Designing a minibinder against the collagen X C1q domain

The target is the C1q domain of the bovine collagen alpha-1(X) chain. Its binding site is a patch of beta strands and neighboring loops, rich in aromatic side chains and acidic at one end.

Target sequence: TGMPVSAFTVILSKAYPAIGTPIPFDKILYNKQQHYDPRTGIFTCKIPGIYYFSYHIHVKGTHAWVGLYKNGTPVMYTYDEYIKGYLDQASGSAVIDLTENDQVWLQLPNAGSNGLYSPEYVHSSFSGFLVAPM

Starting binder, 80 residues: QRRLTASQQELAAMRAELNKLLAAGMSSVIFNVRHRGGPVETLYVEPADAMRVLDQAGEDETLGEFLERLAEVVRRKRRQ

The predicted pose of the binder on its target:
Amino acid sequence: TGMPVSAFTVILSKAYPAIGTPIPFDKILYNKQQHYDPRTGIFTCKIPGIYYFSYHIHVKGTHAWVGLYKNGTPVMYTYDEYIKGYLDQASGSAVIDLTENDQVWLQLPNAGSNGLYSPEYVHSSFSGFLVAPM
Amino acid sequence: QRRLTASQQELAAMRAELNKLLAAGMSSVIFNVRHRGGPVETLYVEPADAMRVLDQAGEDETLGEFLERLAEVVRRKRRQ
């Protein structure tokens, strides 16, 4: 069709990424248009429109507090209170209007709740795609 | 020159996040919260309300306890 495409699904290969900066989901399941940068952890909008984003994180070792940011402004937070001896999963999703060069990423605000777990066979993931161009 | 406790550092981070929302003029933000043994609760939070709840935090209040208090405030507003 003539419909433009912007989509990615990326996974995190190493647990407990740095706080205070975009989380670089470094393994690519899909990133054909390369609008997501796995080195920086930042999705950059190239096609203005309506986007859907989702993330699924595993939680182990301590609590997890993760934020979804648009241009540094939080849109949504997910918090999971960890229970010792368990492997938890937490998630969030949002529909966001984007204009060209808007940036979207996931970030851990604080070390106290940095229990984002992602071993090789139980990956935390981040996805997004263009629903409709403007 | 005292160090902040882990709980104090975490609530300071929450304050910094709420300040970002207020500076951006955001009327709401979403929190997806799961406490021990409970279901996920989705809270639609006005940043100013969250800041007022945070201003009342006890010295050793944890992020989890703060979020529990915030949830109660949000629930009460929905009942009105």
């Amino acid at each position: 069709t003539g419909m433009p495409v912007s989509a990615f699904t990326v996974i995190l290969s190493k647990a407990y990424p740095a706080i205070g900066t975009p989380i670089p989901f470094d393994k690519i399941l899909y990133n054909k248009q390369q609008h997501y940068d796995p080195r920086t952890g930042i999705f950059t909008c190239k096609i203005p429109g309506i986007y859907y984003f989702s993330y699924h994180i595993h939680v182990k070792g301590t609590h997890a507090w993760v934020g979804l940011y648009k241009n540094g402004t939080p849109v949504m937070y997910t918090y999971d209170e960890y229970i010792k001896g368990y492997l938890d999963q937490a998630s969030g999703s949002a529909v966001i209007d984007l204009t060209e060069n808007d940036q979207v990423w996931l970030q851990l605000p604080n070390a106290g709740s940095n229990g984002l777990y992602s071993p090789e066979y139980v990956h935390s993931s981040f996805s997004g795609f263009l629903v409709a161009p403007m | 020159q005292r160090r902040l406790t882990a709980s104090q550092q975490e609530l300071a981070a929450m304050r910094a996040e709420l300040n970002k929302l207020l500076a951006a003029g955001m009327s709401s933000v979403i929190f997806n919260v799961r406490h021990r043994g409970g279901p996920v609760e989705t809270l639609y939070v006005e940043p100013a309300d969250a800041m007022r709840v945070l201003d009342q935090a006890g010295e050793d209040e944890t992020l989890g306890e703060f979020l529990e208090r915030l949830a109660e405030v949000v629930r009460r507003k929905r009942r009105q």

The binder's first strand pairs with the target backbone at Tyr77, Tyr79 and Glu81. Its first helix lies across target Trp65 and Pro74, and its third helix meets target Trp65 and Tyr79. All structures and binding effects here are computed predictions, not laboratory measurements. Each design is made from the incumbent, the best design so far, and compared with it. Replacements carry forward only when a design becomes the incumbent.

1. K20Y replaces a first-helix lysine resting on target Pro74, and I30S a strand isoleucine lying against target Met76. Predicted binding is greatly reduced. The tyrosine spreads over target Gly72, Thr73 and Pro74, while the serine keeps the backbone pairing but leaves Met76. Lost hydrophobic packing is a plausible cause, though either replacement could be responsible.

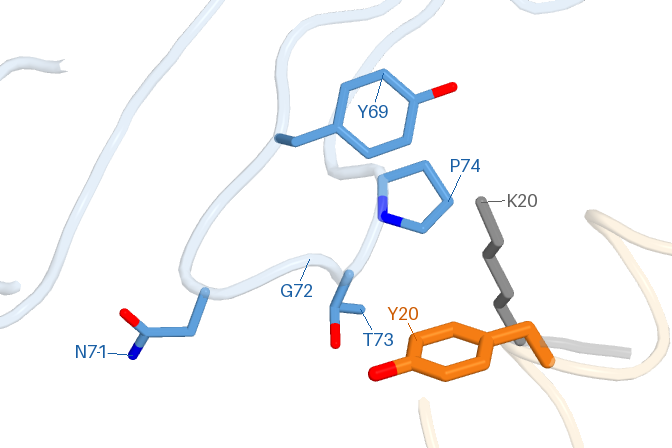
K20Y near target Gly72, Thr73 and Pro74, with the old side chain gray, the new one orange and target residues blue. Here and below, any dashes link polar atoms that lie close in one sampled model; the description keeps to bonds found in a majority of the models.

2. R36K changes a loop arginine touching target Glu81 and Ile83, and G64A a third-helix glycine grazing target Tyr79. The design is about level with the incumbent by the score. The lysine keeps both neighbors and the alanine meets target Tyr79 and Glu81, but binder Arg34 loses its salt bridge to target Asp80, perhaps offsetting any gain.

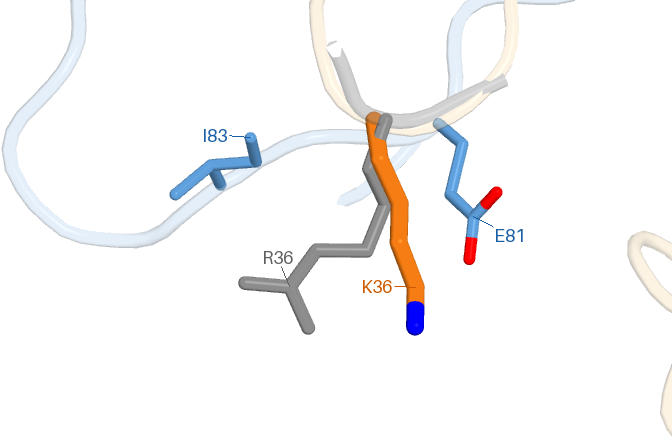
R36K beside target Glu81 and Ile83.

3. R36K alone replaces the arginine that lies against target Glu81 and Ile83. Predicted binding is essentially unchanged. The lysine gives up that packing but retains the backbone hydrogen bond to Glu81, suggesting that this side chain contributes little.

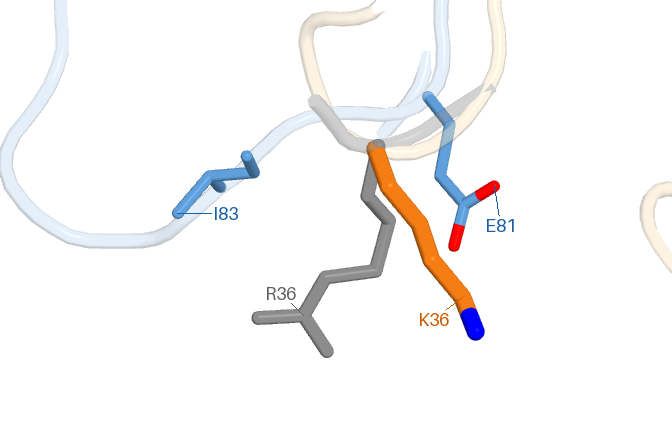
R36K with target Glu81 and Ile83.

4. K20I puts isoleucine in place of the helix lysine on target Pro74. The design is slightly superior by the score and becomes the incumbent. The contact partner stays the same, so the likely benefit is a compact, nonpolar side chain that better suits the proline ring.

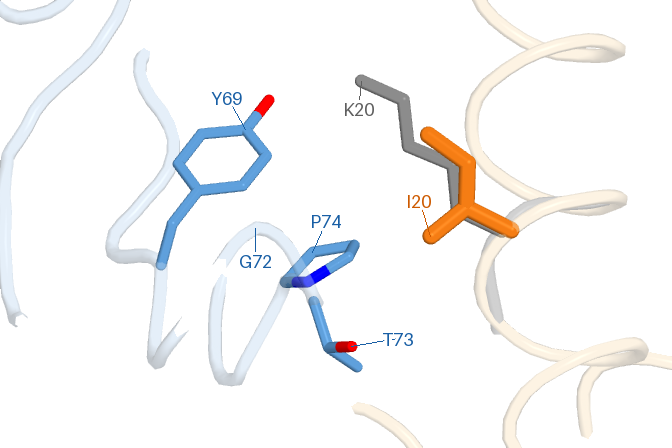
K20I near target Tyr69, Thr73 and Pro74.

5. M14I replaces a first-helix methionine that leans on target Trp65. Predicted binding is sharply reduced. The isoleucine touches target Trp65 and Tyr79, but the binder shifts, and its Glu10 loses packing against target Trp65, Asn110 and Gly112. A side chain branched near the backbone may not fit where flexible methionine does.

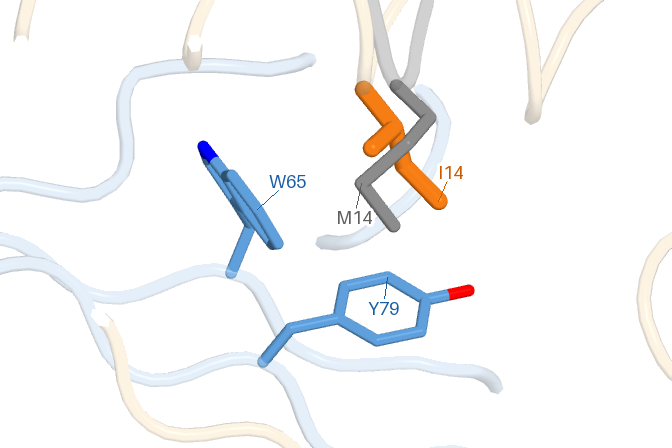
M14I by target Trp65 and Tyr79, with the old binder laid onto the new pose.

6. Q9T and G37F alter residues that skim target Asn110 and Ile83, respectively, while R34Y replaces the strand arginine salt-bridged to target Asp80. By the score, the result is inferior. The threonine makes a backbone hydrogen bond to Asn110, the phenylalanine meets Ile83, and the tyrosine bonds to target Ser91. These additions may not repay the loss of the salt bridge and of binder His35's bond to target Glu81.

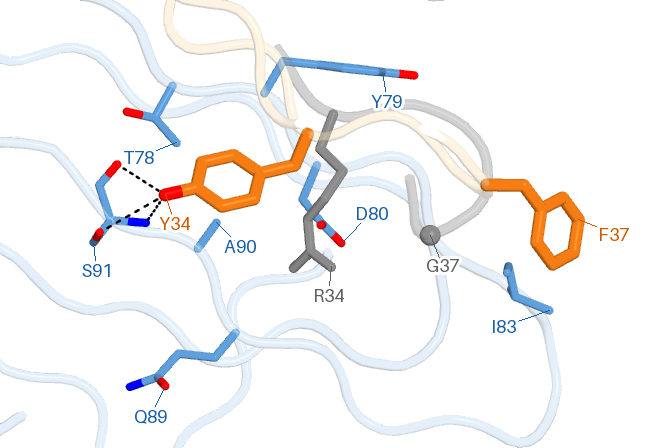
R34Y and G37F among target Thr78, Asp80, Ile83 and Ser91.

7. N32S shortens a strand asparagine that hydrogen-bonds to target Thr78 and pairs with target Tyr77 and Tyr79. Predicted binding is slightly reduced. Serine preserves the pairing but loses the Thr78 bond, and binder Glu68 now sits near the like-charged target Glu81. Either difference might contribute.

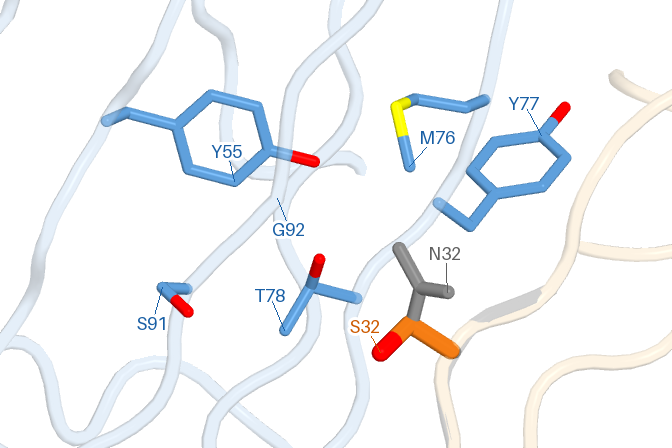
N32S near target Tyr77, Thr78 and Ser91.

8. A23R in the first helix and E46S in a loop change residues without lasting target contact. The score shows about a tie. Neither new side chain engages the target, which probably explains the tolerance.

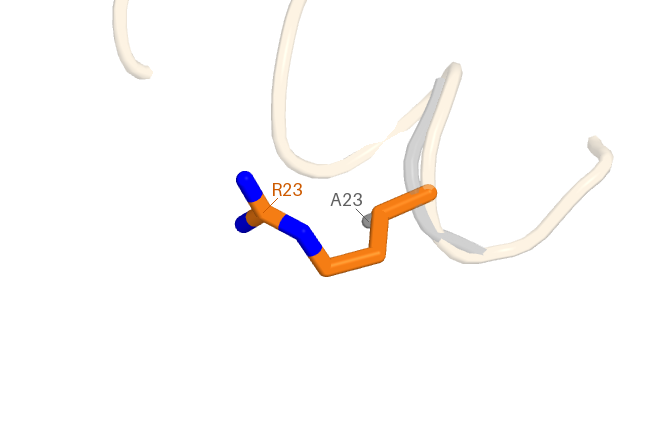
A23R, with no target residue close enough to draw.

9. F31L replaces a strand phenylalanine against target Tyr77, and H35K a loop histidine hydrogen-bonded to target Glu81. Together they reduce predicted binding. Leucine still reaches Tyr77, but lysine hardly meets Glu81 despite its opposite charge. Losing the aromatic ring may matter, although its effect is not isolated.

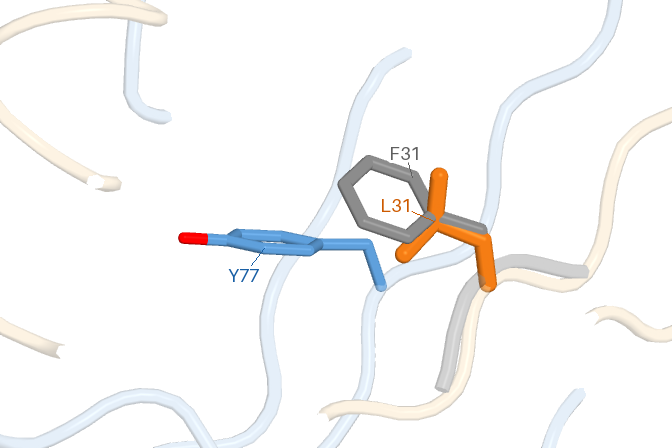
F31L beside target Tyr77.

10. I30L exchanges the strand isoleucine on target Met76 for its isomer. This design is slightly inferior by the score. Leucine keeps that packing and adds a backbone bond to target Val75, so the contacts do not explain the decline.

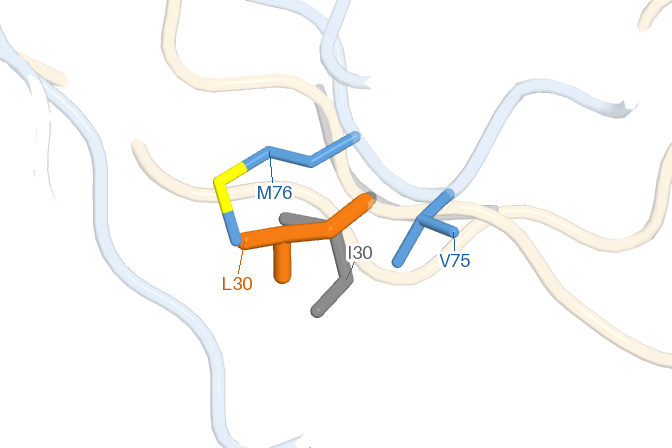
I30L beside target Val75 and Met76.

11. E17M replaces a helix glutamate hydrogen-bonded to target Tyr69 and Tyr77, R34H the arginine paired with target Asp80, and L67M a leucine on target Tyr79. Predicted binding is greatly reduced. The binder can no longer be placed reliably, so its new contacts are unknown. Removing polar anchors from both helix and strand is one possible cause.

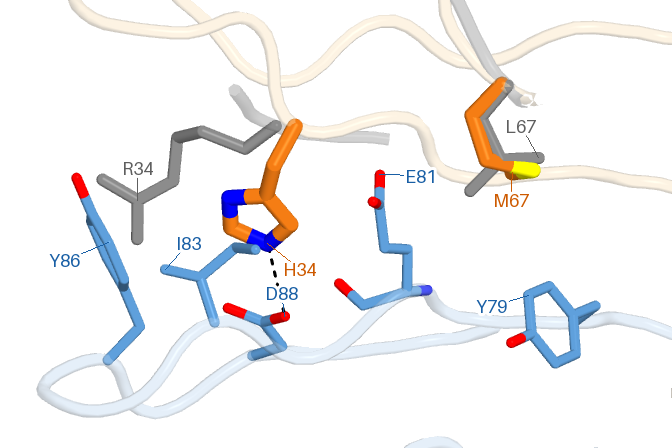
R34H and L67M near target Tyr79, Glu81 and Asp88, with the old binder laid onto the new pose.

12. M26Q, I30W and R34N replace residues contacting target Thr73, Met76 and Asp80, respectively. The combination is inferior by the score. Each keeps its partner, but the Asp80 salt bridge becomes a hydrogen bond, and binder His35 loses its bond to target Glu81. Weaker charge pairing or tryptophan's bulk could be responsible.

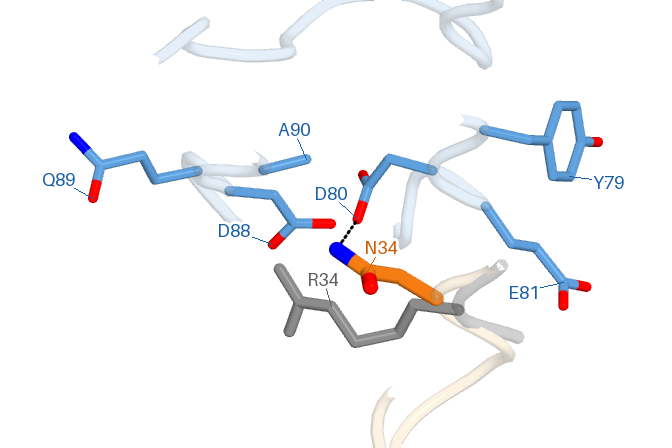
R34N near target Tyr79, Asp80, Glu81 and Asp88.

13. H35L replaces the loop histidine bonded to target Glu81, and A48G a second-helix alanine with no stable target contact. Predicted binding is slightly improved, making this the incumbent. Leucine settles against target Tyr79, while binder Arg34 loses its salt bridge to target Asp80. Since the glycine makes no lasting contact, nonpolar packing on the tyrosine is the likelier, though unproven, explanation.

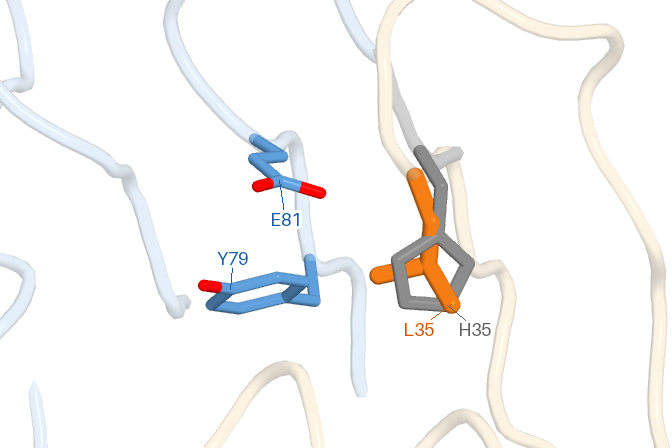
H35L with target Tyr79 and Glu81.

14. I20K returns lysine to the position on target Pro74, and G37R replaces the loop glycine grazing target Ile83. The design is inferior by the score. Lysine still touches Pro74. The new arginine meets Ile83 and forms a salt bridge with target Asp88, while binder Arg34 loses one to that residue. The bridge may simply change hands as isoleucine's earlier advantage disappears.

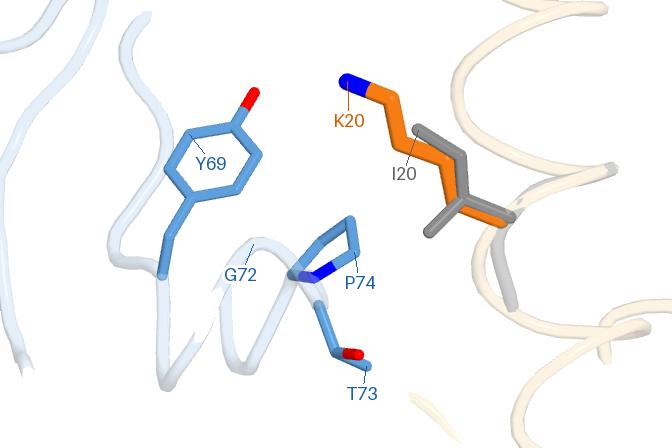
I20K near target Tyr69, Thr73 and Pro74.

15. V33Y enlarges a strand valine that only brushes target Tyr79. Predicted binding is reduced. The new ring lies against Tyr79, but binder Glu10 loses contacts with target Asn110, Gly112 and Ser113. Accommodating the bulk may disturb how the first helix sits.

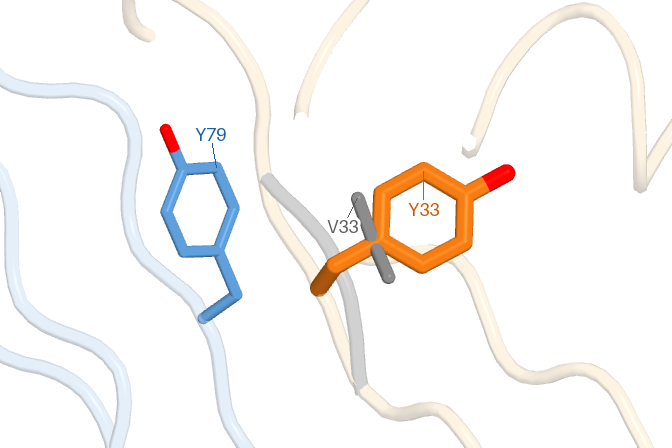
V33Y beside target Tyr79.

16. E10Q neutralizes a first-helix glutamate that touches target Trp65, Asn110 and Gly112 and hydrogen-bonds to target Ser113. By the score, it is inferior. Glutamine retains only the Asn110 contact, perhaps leaving a long polar side chain at the interface without compensating hydrogen bonds.

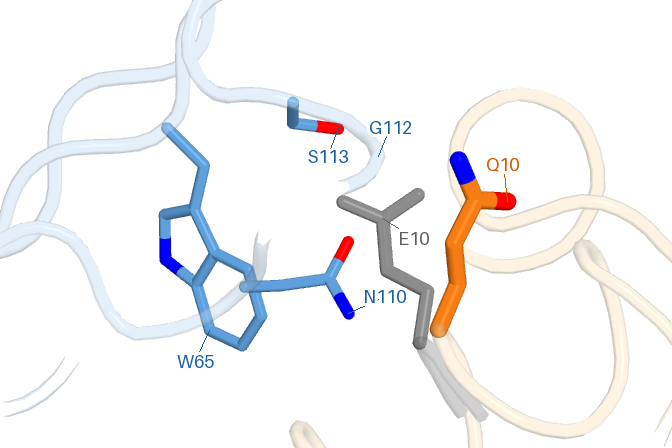
E10Q among target Trp65, Asn110, Gly112 and Ser113.

17. E10A trims that same glutamate bonded to target Ser113, I30P replaces the isoleucine on target Met76, and E68A removes a third-helix charge with no lasting target contact. Predicted binding is improved, and all three enter the incumbent. Binder Ala10 only grazes target Trp65 and Asn110, so the Ser113 bonds are dispensable here. Proline keeps the Met76 packing and the backbone bond to target Tyr77, and binder Asn32 gains a bond to Tyr77's backbone. Proline may stiffen the strand, and E68A may ease repulsion from target Glu81, but no replacement can be credited alone.

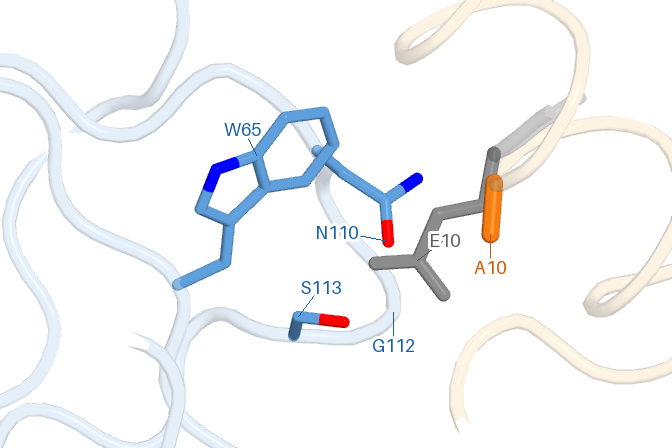
E10A among target Trp65, Asn110, Gly112 and Ser113.

18. Q9T changes the glutamine skimming target Asn110, and N32T the asparagine bonded to target Tyr77 and Thr78. Predicted binding is about unchanged. Binder Thr9 remains peripheral, and binder Thr32 keeps only the backbone pairing. The Thr78 bond thus appears optional, and threonine's preference for strands may compensate where serine does not.

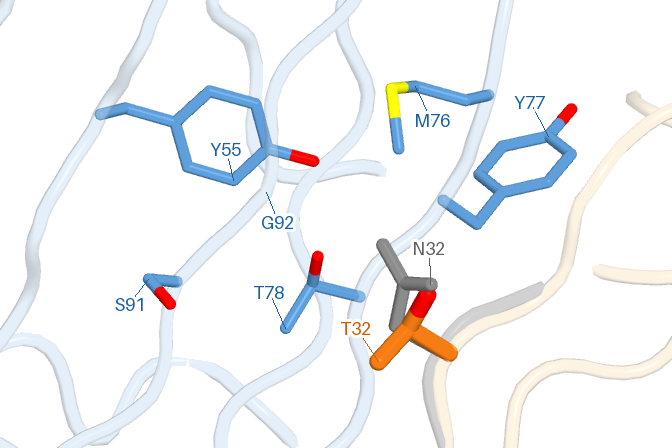
N32T near target Tyr77, Thr78 and Ser91.

19. L21A shortens a helix leucine on target Pro74, while V40T and G48E alter residues that do not engage the target. The design roughly matches the incumbent by the score. Alanine scarcely reaches Pro74, but binder Met26 now rests against it, possibly making up the loss.

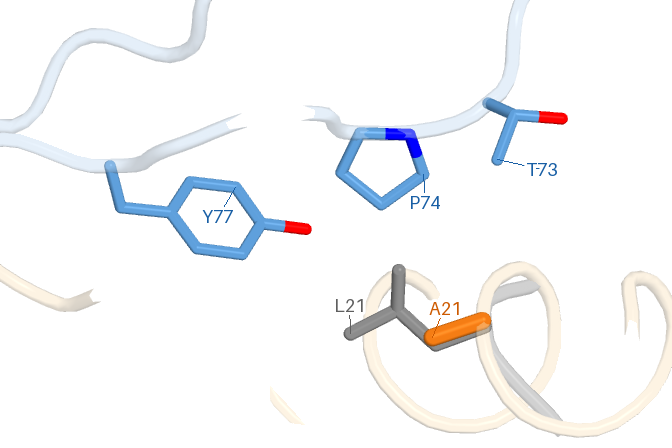
L21A near target Thr73, Pro74 and Tyr77.

The best overall is design 17, carrying E10A, K20I, I30P, H35L, A48G and E68A. It is far superior to the start by the score, and its interface is predicted with confidence.

Final sequence: QRRLTASQQALAAMRAELNILLAAGMSSVPFNVRLRGGPVETLYVEPGDAMRVLDQAGEDETLGEFLARLAEVVRRKRRQ

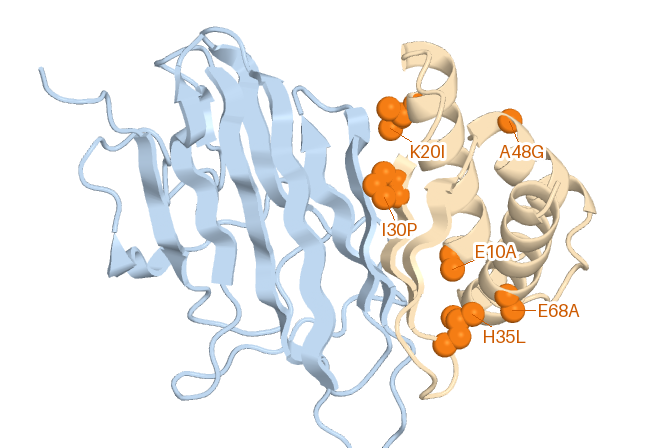
The final complex, with the target pale blue, the binder pale orange and side chains that differ from the start as orange spheres.

The predictions favor a binder strand paired with target Tyr77, Tyr79 and Glu81, surrounded by nonpolar packing. On the binder, that means Met14 against target Trp65, Ile20 against target Pro74, Pro30 against target Met76 and Phe31 against target Tyr77, with leucines at 35, 63 and 67 around target Tyr79. Single replacements support the choices at 14 and 20, while the others rest on grouped replacements or modelled contacts.

The favored polar contacts join binder Glu17 to target Tyr69 and Tyr77, and binder Arg34 to the acidic patch around target Asp80. Every design replacing either is inferior by the score, though always with other changes present. Binder position 32 accepts asparagine or threonine, and 36 accepts arginine or lysine. The predictions disfavor isoleucine at binder position 14, tyrosine at 33 and glutamine at 10, and more mildly leucine at 30 and serine at 32. Extra contacts from larger side chains often fail to improve predicted binding when existing contacts are lost along the way.